Editing a minibinder against KLTH0E05720p

The target is KLTH0E05720p, a protein from the yeast Lachancea, and the sequence used here may be a single domain of it. The binding site lies mostly on its beta strands and neighboring loops, where hydrophobic side chains mix with polar and charged ones.

Target sequence: MIPLGEFREQLQALIPVLQLWPKCLSVHASLNGEALIGLAEHPTLAFYTYEFEIGYSQTYQEPRLIFKIWEATTEQGAELQRPCFPADLSRLMNVQDFSIGLDHLHEARKDSWFSVHACDTSHIVGSVKHHYLKRWASVYLSLFDPCFSNTYLFVDDV

Starting binder: SREERIARILMRPQVRFLKRLDRETGGEILVLLSPRMRRILKKFLPEIKREDPEAYEIVMKVLSQ

Co-folded model of the target and the binder:
Amino acid sequence: MIPLGEFREQLQALIPVLQLWPKCLSVHASLNGEALIGLAEHPTLAFYTYEFEIGYSQTYQEPRLIFKIWEATTEQGAELQRPCFPADLSRLMNVQDFSIGLDHLHEARKDSWFSVHACDTSHIVGSVKHHYLKRWASVYLSLFDPCFSNTYLFVDDV
Amino acid sequence: SREERIARILMRPQVRFLKRLDRETGGEILVLLSPRMRRILKKFLPEIKREDPEAYEIVMKVLSQ
């Protein structure tokens, strides 16, 4: 668990760490500091792009990860980008340690997103609040890029 | 080329994302682009301007930050 105020501070500190992630294309932090939205390319499959949001769950007092997958397709000679909802995510990403559902309607966007839960967040991330969100990100963002390195997360650890 | 095709594939969702952010924030876009995405958007500026002049203005605003 992490309090909202601590989450806001650590979310800001995560931004420069994400800038070191080679697959990260862009990052936007919400004005209230309670959400970060990013784009990342798939590490090996060029036709897929992830859009992800790191938010906060008041109910569980912890960070929340939701994402959408964009697929490049060609229809009648036109190149299109459309949301992708595969029944078997294991073709795109390593879901072994995660419970993922298609059950979130983003109230601002009025569409469906994947919602991600780790099987034991408190055991995986620990109870120590120092660098909590960096440890959380090293687990959860590996979903998008298995080469996501702790090195990026601790380069400014002073 | 394959590299140009990949770059165009990455450009499309980025432009869509910027248009949505512009709409949601009323033009107060504060987006941090990777160096790679910044180069991609610059490369495709003529195509973006031709296809979607509104998106072009938004991209130019972000690139000038």
């Amino acid at each position: 668990m992490i309090p909202l105020g601590e989450f806001r501070e650590q979310l800001q500190a995560l931004i420069p760490v994400l800038q070191l992630w080679p697959k990260c294309l862009s990052v936007h932090a919400s004005l209230n500091g309670e959400a970060l939205i990013g784009l990342a390319e798939h590490p090996t499959l060029a036709f897929y792009t992830y859009e992800f949001e790191i938010g906060y769950s008041q109910t569980y007092q912890e960070p929340r990860l939701i994402f959408k997958i964009w697929e490049a397709t060609t229809e009648q000679g036109a190149e299109l980008q459309r949301p992708c909802f595969p029944a078997d995510l294991s073709r795109l990403m390593n879901v072994q340690d995660f419970s993922i559902g298609l059950d979130h309607l983003h109230e601002a966007r009025k569409d469906s997103w994947f919602s991600v839960h780790a099987c034991d967040t408190s055991h995986i991330v620990g109870s120590v609040k120092h660098h909590y969100l960096k440890r959380w990100a090293s687990v959860y963002l590996s979903l998008f890029d298995p080469c996501f390195s702790n090195t990026y997360l601790f380069v400014d650890d002073v | 080329s394959r590299e140009e095709r990949i770059a165009r594939i990455l450009m499309r969702p980025q432009v869509r994302f910027l248009k949505r952010l512009d709409r949601e924030t009323g033009g107060e876009i504060l987006v941090l682009l990777s160096p790679r995405m910044r180069r991609i958007l610059k490369k495709f500026l003529p195509e973006i301007k031709r296809e979607d002049p509104e998106a072009y203005e938004i991209v130019m605003k972000v690139l000038s930050q």

The binder has 65 residues. Its first helix lies across the site, a short strand spanning L30 to L33 pairs with the target's strand around V27, and the start of its second helix sits by target L25 and E41. Each mutant carries one edit to the parent, meaning the best design so far. All structures and binding changes here are computed by a model, and none is measured.

We begin with V31I, in the binder's strand, where valine rests against target H28. The variant gives a predicted gain in affinity and becomes the parent. Isoleucine keeps H28 and also reaches target S26, while binder R5 gains a salt bridge to target E79. Both residues are beta-branched and suit a strand, so the extra carbon probably adds packing without disturbing the backbone.

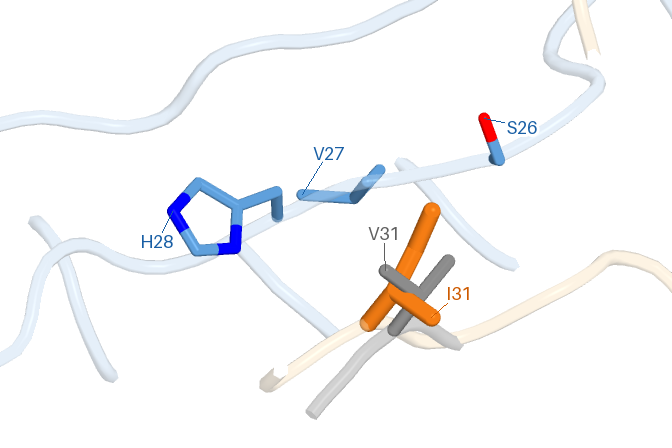
Close-up of V31I with target S26, V27 and H28, showing the old side chain in gray, the new one in orange and target residues in blue. The close-ups each come from a single predicted structure, whose polar contacts are dashed; only those that persist from model to model count as bonds in the text.

R36Y replaces an arginine in the second helix that forms a salt bridge with target E41. Compared with the parent, this mutant shows a large loss of predicted affinity. The model cannot place the binder with confidence, so there are no new contacts to read. The lost charge or the bulky ring could be responsible, and this mutant alone cannot separate them.

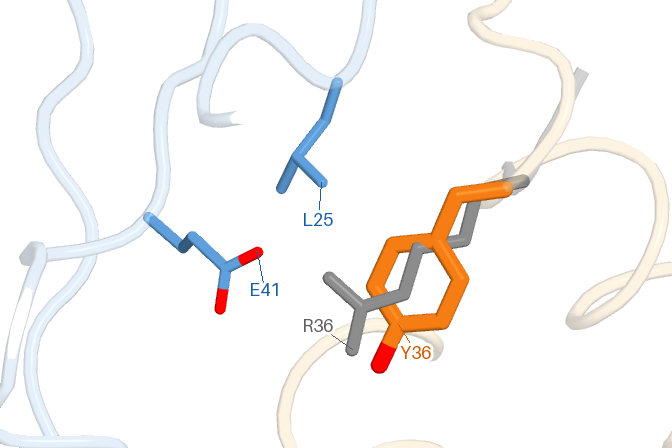
Close-up of R36Y with target L25 and E41.

Q14M changes a first-helix glutamine that hydrogen-bonds to target S26 and lies against L39. Predicted binding is far weaker than for the parent. Methionine touches target L25, S26 and L39, but the hydrogen bond is gone, as is the one from binder L30's backbone to target H28. Covering a serine hydroxyl without offering it a partner is a likely cost.

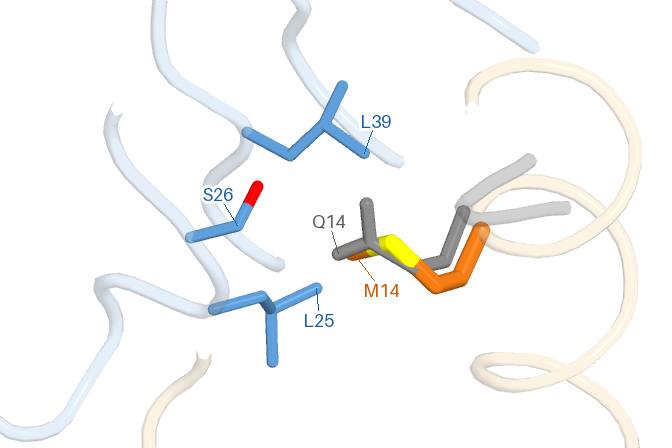
Close-up of Q14M with target L25, S26 and L39.

Further along that helix, L21G removes a side chain that packs against target H28. The result is a large drop in predicted affinity. Glycine hardly reaches H28, and binder L30 again loses its backbone hydrogen bond to it. Leucine probably helps hold this histidine against the binder, and glycine also tends to destabilize helices.

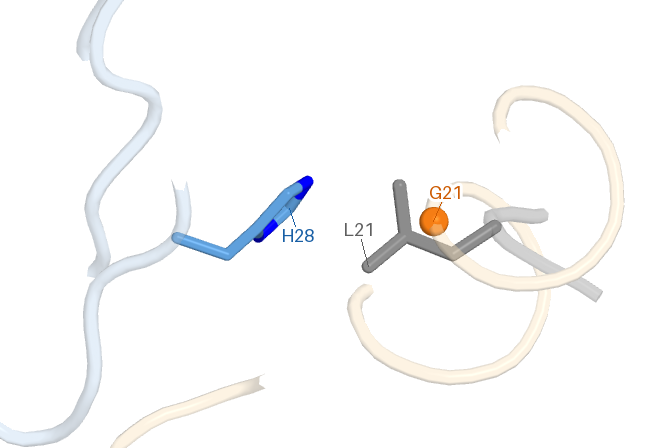
Close-up of L21G with target H28.

R8W alters a first-helix arginine that only grazes target E79. Relative to the parent, the mutant is predicted to lose a great deal of affinity. Tryptophan makes a hydrogen bond to E79, yet binder R12 comes away from target Q81 and the bond between binder L30 and target H28 disappears. The large ring may shift how the binder sits, so a new local contact need not improve the whole interface.

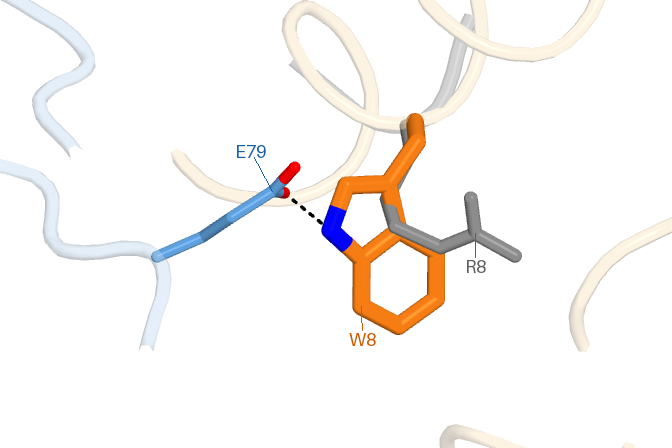
Close-up of R8W with target E79.

L32Y returns to the binder's strand, where leucine contributes through a backbone hydrogen bond with target V27. Modelled binding is stronger than for the parent, and the edit joins V31I in the new parent. Tyrosine preserves the backbone pairing and adds packing against V27 and against Q19 in a target helix. Its longer side chain seems to reach surface that leucine leaves unused.

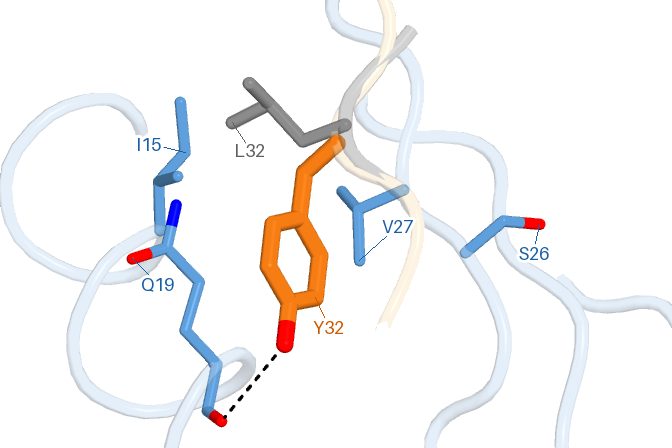
Close-up of L32Y with target I15, Q19, S26 and V27.

R20Y replaces a first-helix arginine that pairs with target E51 but also lies near the like charge of target R109. The variant suffers a large predicted loss of affinity, and no reliable bound arrangement emerges. Any relief from repulsion appears to be outweighed by losing the salt bridge, by fitting a rigid ring among charged residues, or by both.

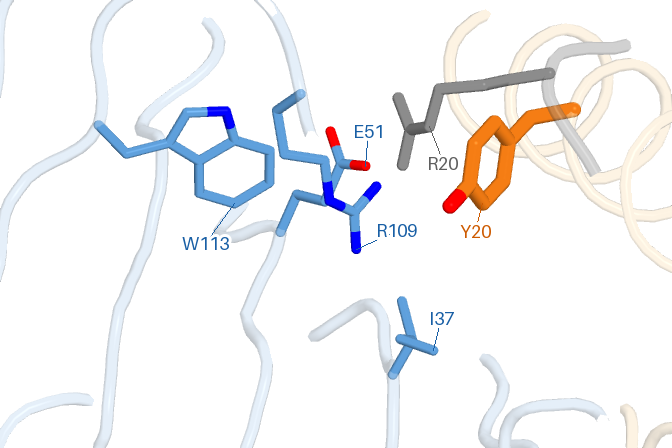
Close-up of R20Y with target I37, E51, R109 and W113.

P13A edits a proline within the first helix that touches target T49, W70 and Q81. Against the parent, the mutant gains predicted affinity, and the edit is carried forward. Alanine retains only T49, but binder R16 now forms a salt bridge with target E51, F17 reaches target G38, and E28 meets target L31. Binder I9 loses a backbone bond to target Q81, and Y32 loses its packing on target V27. Proline lacks the amide hydrogen that helical bonding needs, so alanine may let the helix settle and present its other side chains better.

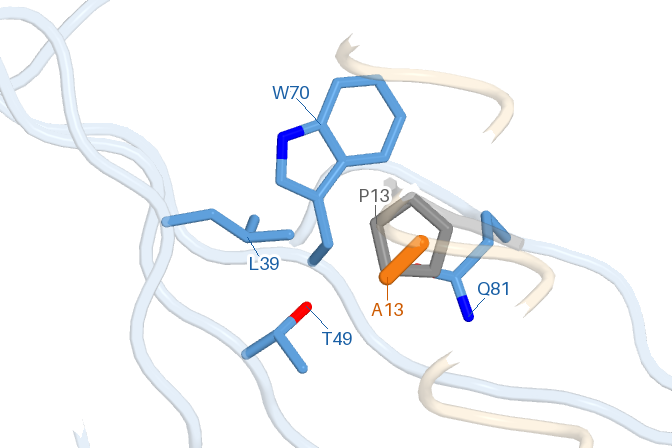
Close-up of P13A with target L39, T49, W70 and Q81.

R8K revisits position 8, where the parent's arginine now lies against target E79. Predicted binding strength is about level with the parent's, so the edit is not kept. Lysine makes only glancing contact with E79. Taken with R8W, this suggests that close contact matters little here, and that a flexible, charged side chain fits more easily than a bulky ring.

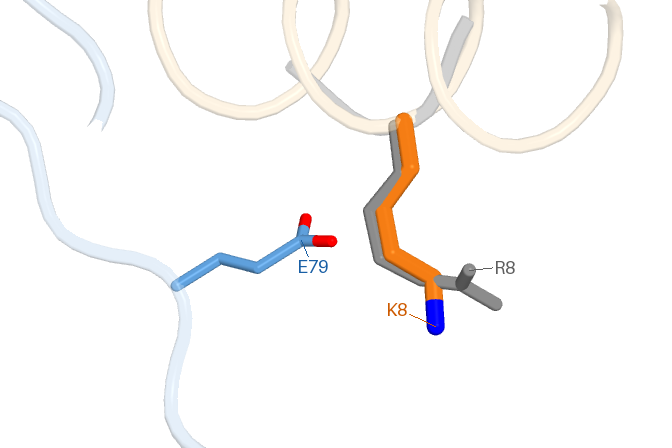
Close-up of R8K with target E79.

E28Q removes the charge from a binder loop residue that leans on target L31. The variant comes out about even in predicted affinity. Glutamine keeps the same contact, as one might expect from a similarly shaped side chain beside an uncharged leucine.

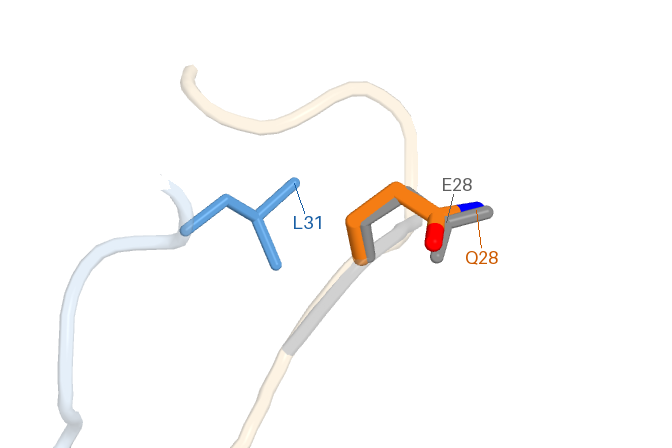
Close-up of E28Q with target L31.

E28K reverses the charge of that same glutamate beside target L31. Compared with the parent, predicted affinity is essentially unchanged. Lysine also rests on L31. With negative, neutral and positive residues all tolerated, the contact probably depends on the carbon stem that they share.

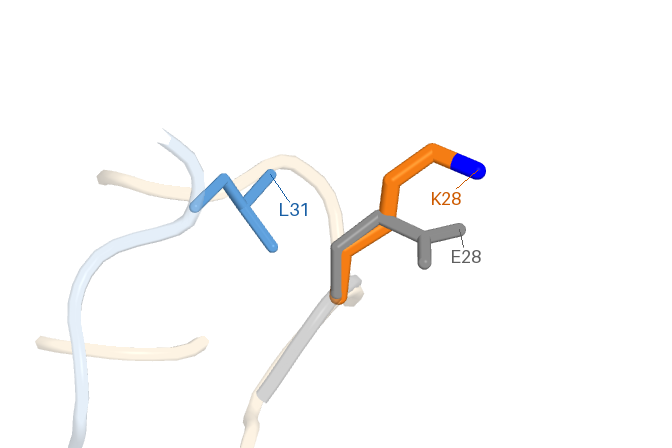
Close-up of E28K with target L31.

R5Y changes an arginine early in the first helix that packs against target F47, hydrogen-bonds to T74 and pairs with E79. Computed binding strength stays close to the parent's. Tyrosine maintains the F47 and T74 contacts, while binder R8 and R12 form salt bridges with E79. These neighbors plausibly make up for the missing charge.

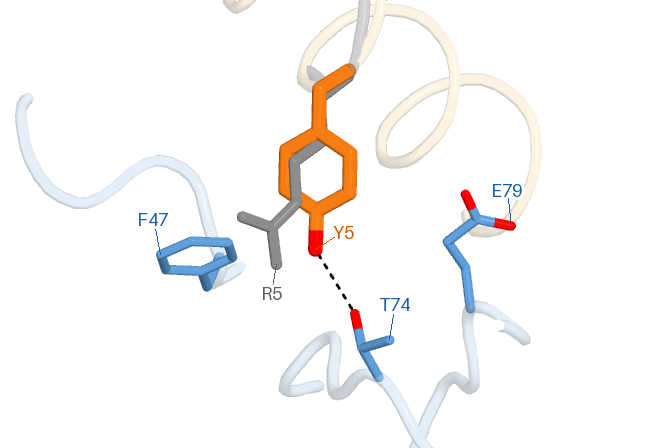
Close-up of R5Y with target F47, T74 and E79.

L33I swaps a leucine in the binder's strand that only brushes target L25 and S26. Predicted affinity is on a par with the parent's. Isoleucine is just as distant from them, and binder Y32 loses a contact with target I15 at no evident cost. This side chain seems to contribute little directly to the interface.

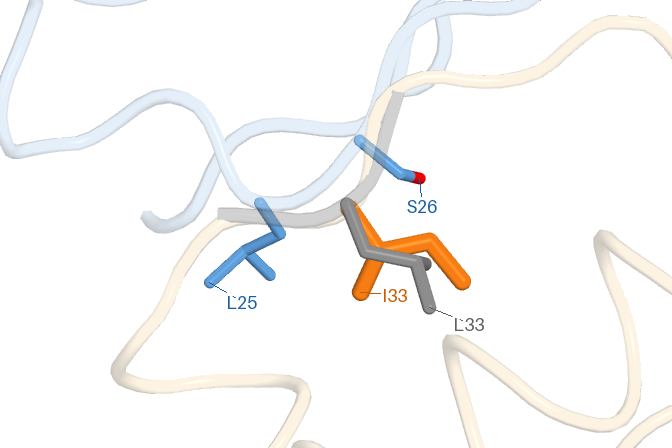
Close-up of L33I with target L25 and S26.

M37F replaces a second-helix methionine that sits against target L25. In comparison to the parent, the mutant shows a loss of predicted affinity. Phenylalanine still contacts L25, but binder S34 loses a hydrogen bond to that residue's backbone. The rigid ring may crowd a spot where methionine can bend to fit.

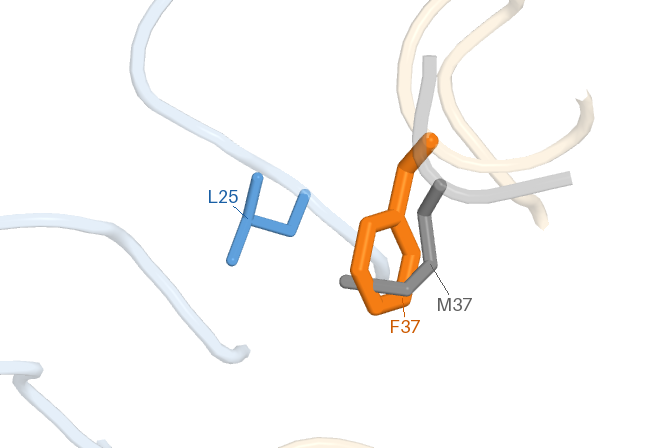
Close-up of M37F with target L25.

E24D shortens a first-helix glutamate that, in the parent, is only just in touch with target R109. Binding is predicted to be about as strong as before. Aspartate makes no lasting contact with the target. Although E24 pairs with R109 in the starting design, there is apparently little left to lose in this parent.

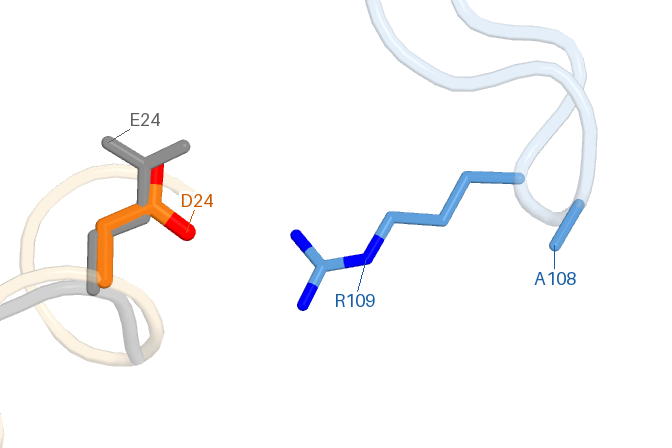
Close-up of E24D with target A108 and R109.

R5N puts a short, neutral residue in place of the arginine that meets target F47, T74 and E79. The variant gives roughly the parent's predicted affinity. Asparagine holds none of these contacts, and binder R8 and R12 again pair with E79. Even the F47 and T74 contacts that tyrosine preserves therefore seem dispensable, at least with other arginines nearby.

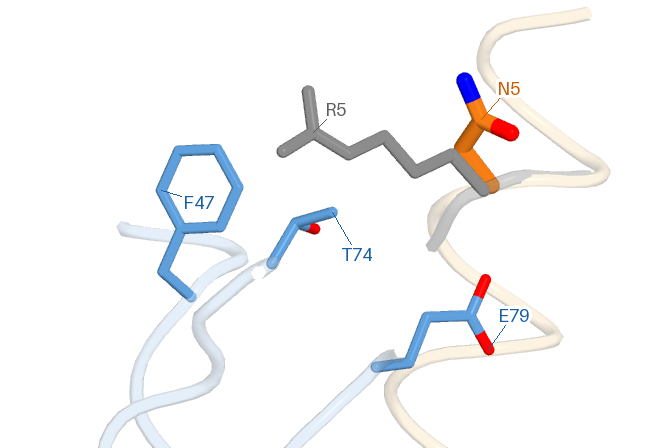
Close-up of R5N with target F47, T74 and E79.

I6K introduces a charge at a first-helix position where isoleucine touches target A46. Relative to the parent, the model predicts no real change in affinity. Lysine keeps A46 and adds a salt bridge to target E41. Such a pair may earn little because both charges must give up favorable contact with water.

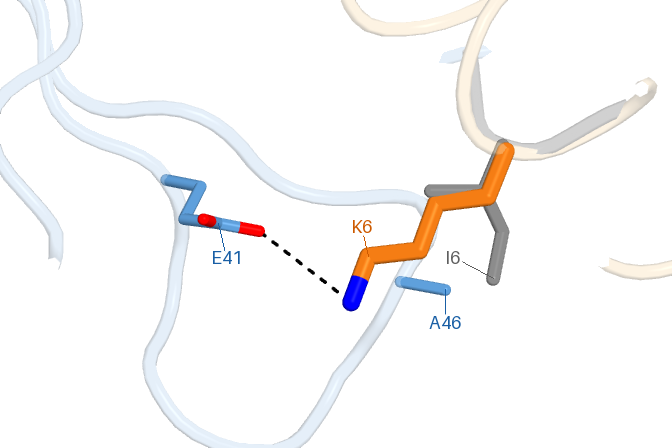
Close-up of I6K with target E41 and A46.

R36H returns to the arginine that pairs with target E41. Predicted binding strength is similar to the parent's. Histidine loses the salt bridge and only skims target L25 and E41, so the bridge looks optional. That makes tyrosine's size or shape a likelier explanation for R36Y than lost charge, though the two edits are made in different parents.

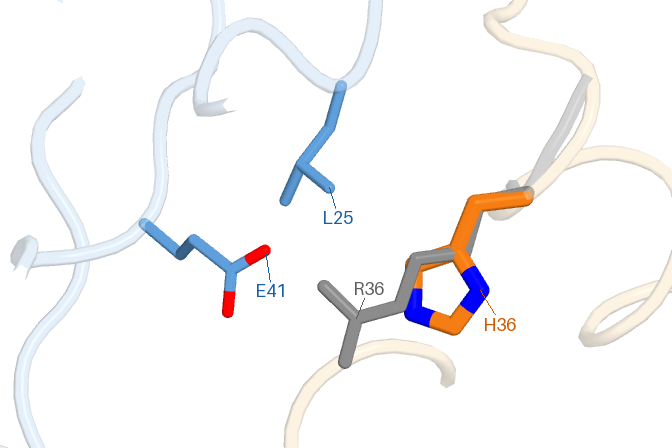
Close-up of R36H with target L25 and E41.

F17Q replaces a first-helix phenylalanine lying across target I37, G38, L39 and E51. Predicted affinity holds about steady, and the parent is retained. Glutamine gives up that packing and hydrogen-bonds to target S26 and E51. Because this patch mixes polar and hydrophobic groups, the new bonds may offset the loss of the ring.

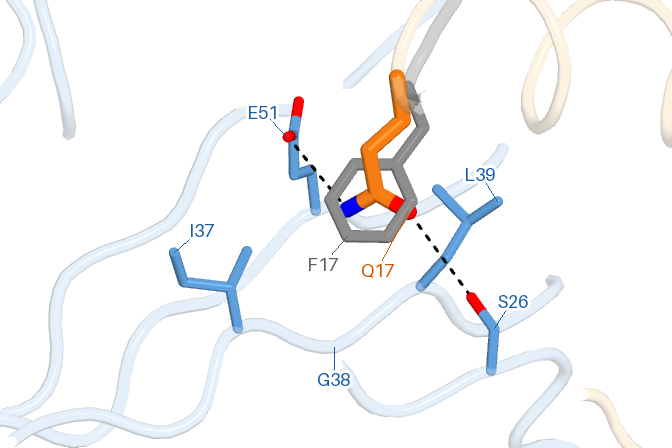
Close-up of F17Q with target S26, I37, G38, L39 and E51.

The best design overall combines V31I, L32Y and P13A. Its modelled interface is confident, and it is predicted to bind far better than the starting design.

Final binder: SREERIARILMRAQVRFLKRLDRETGGEILIYLSPRMRRILKKFLPEIKREDPEAYEIVMKVLSQ

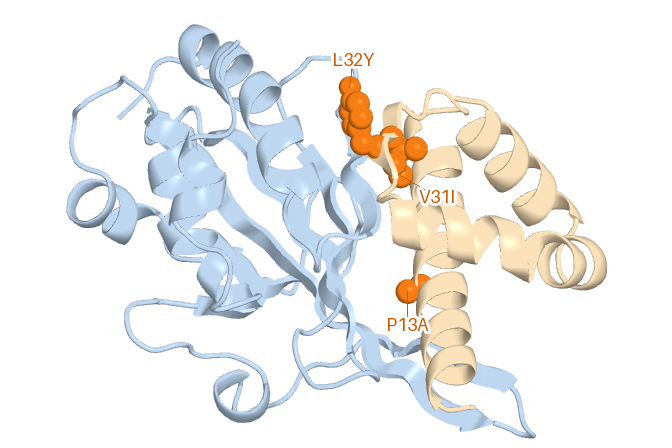
The final complex, with the target in pale blue, the binder in pale orange and the side chains that differ from the start as orange spheres.

Above all, the predictions favor a binder that fits closely along the target strand from L25 to A29. That means backbone pairing through binder positions 30, 32 and 34, isoleucine at 31 to cover target S26 and H28, and tyrosine at 32 to reach target I15 and Q19. They also favor a polar partner for target S26 at position 14, leucine at 21 against target H28, and flexible methionine at 37 against target L25.

Elsewhere in the first helix, the predictions prefer alanine to proline at 13 and favor keeping arginine at 20, opposite target E51. Position 17 accepts either aromatic packing or glutamine's hydrogen bonds. Positions 5, 6, 24, 28 and 33 tolerate the edits tried, and the salt bridges from positions 5, 6 and 36 make little predicted difference individually. The changes to avoid, by these predictions, are methionine at 14, glycine at 21, and large aromatic rings at 8, 20, 36 and 37.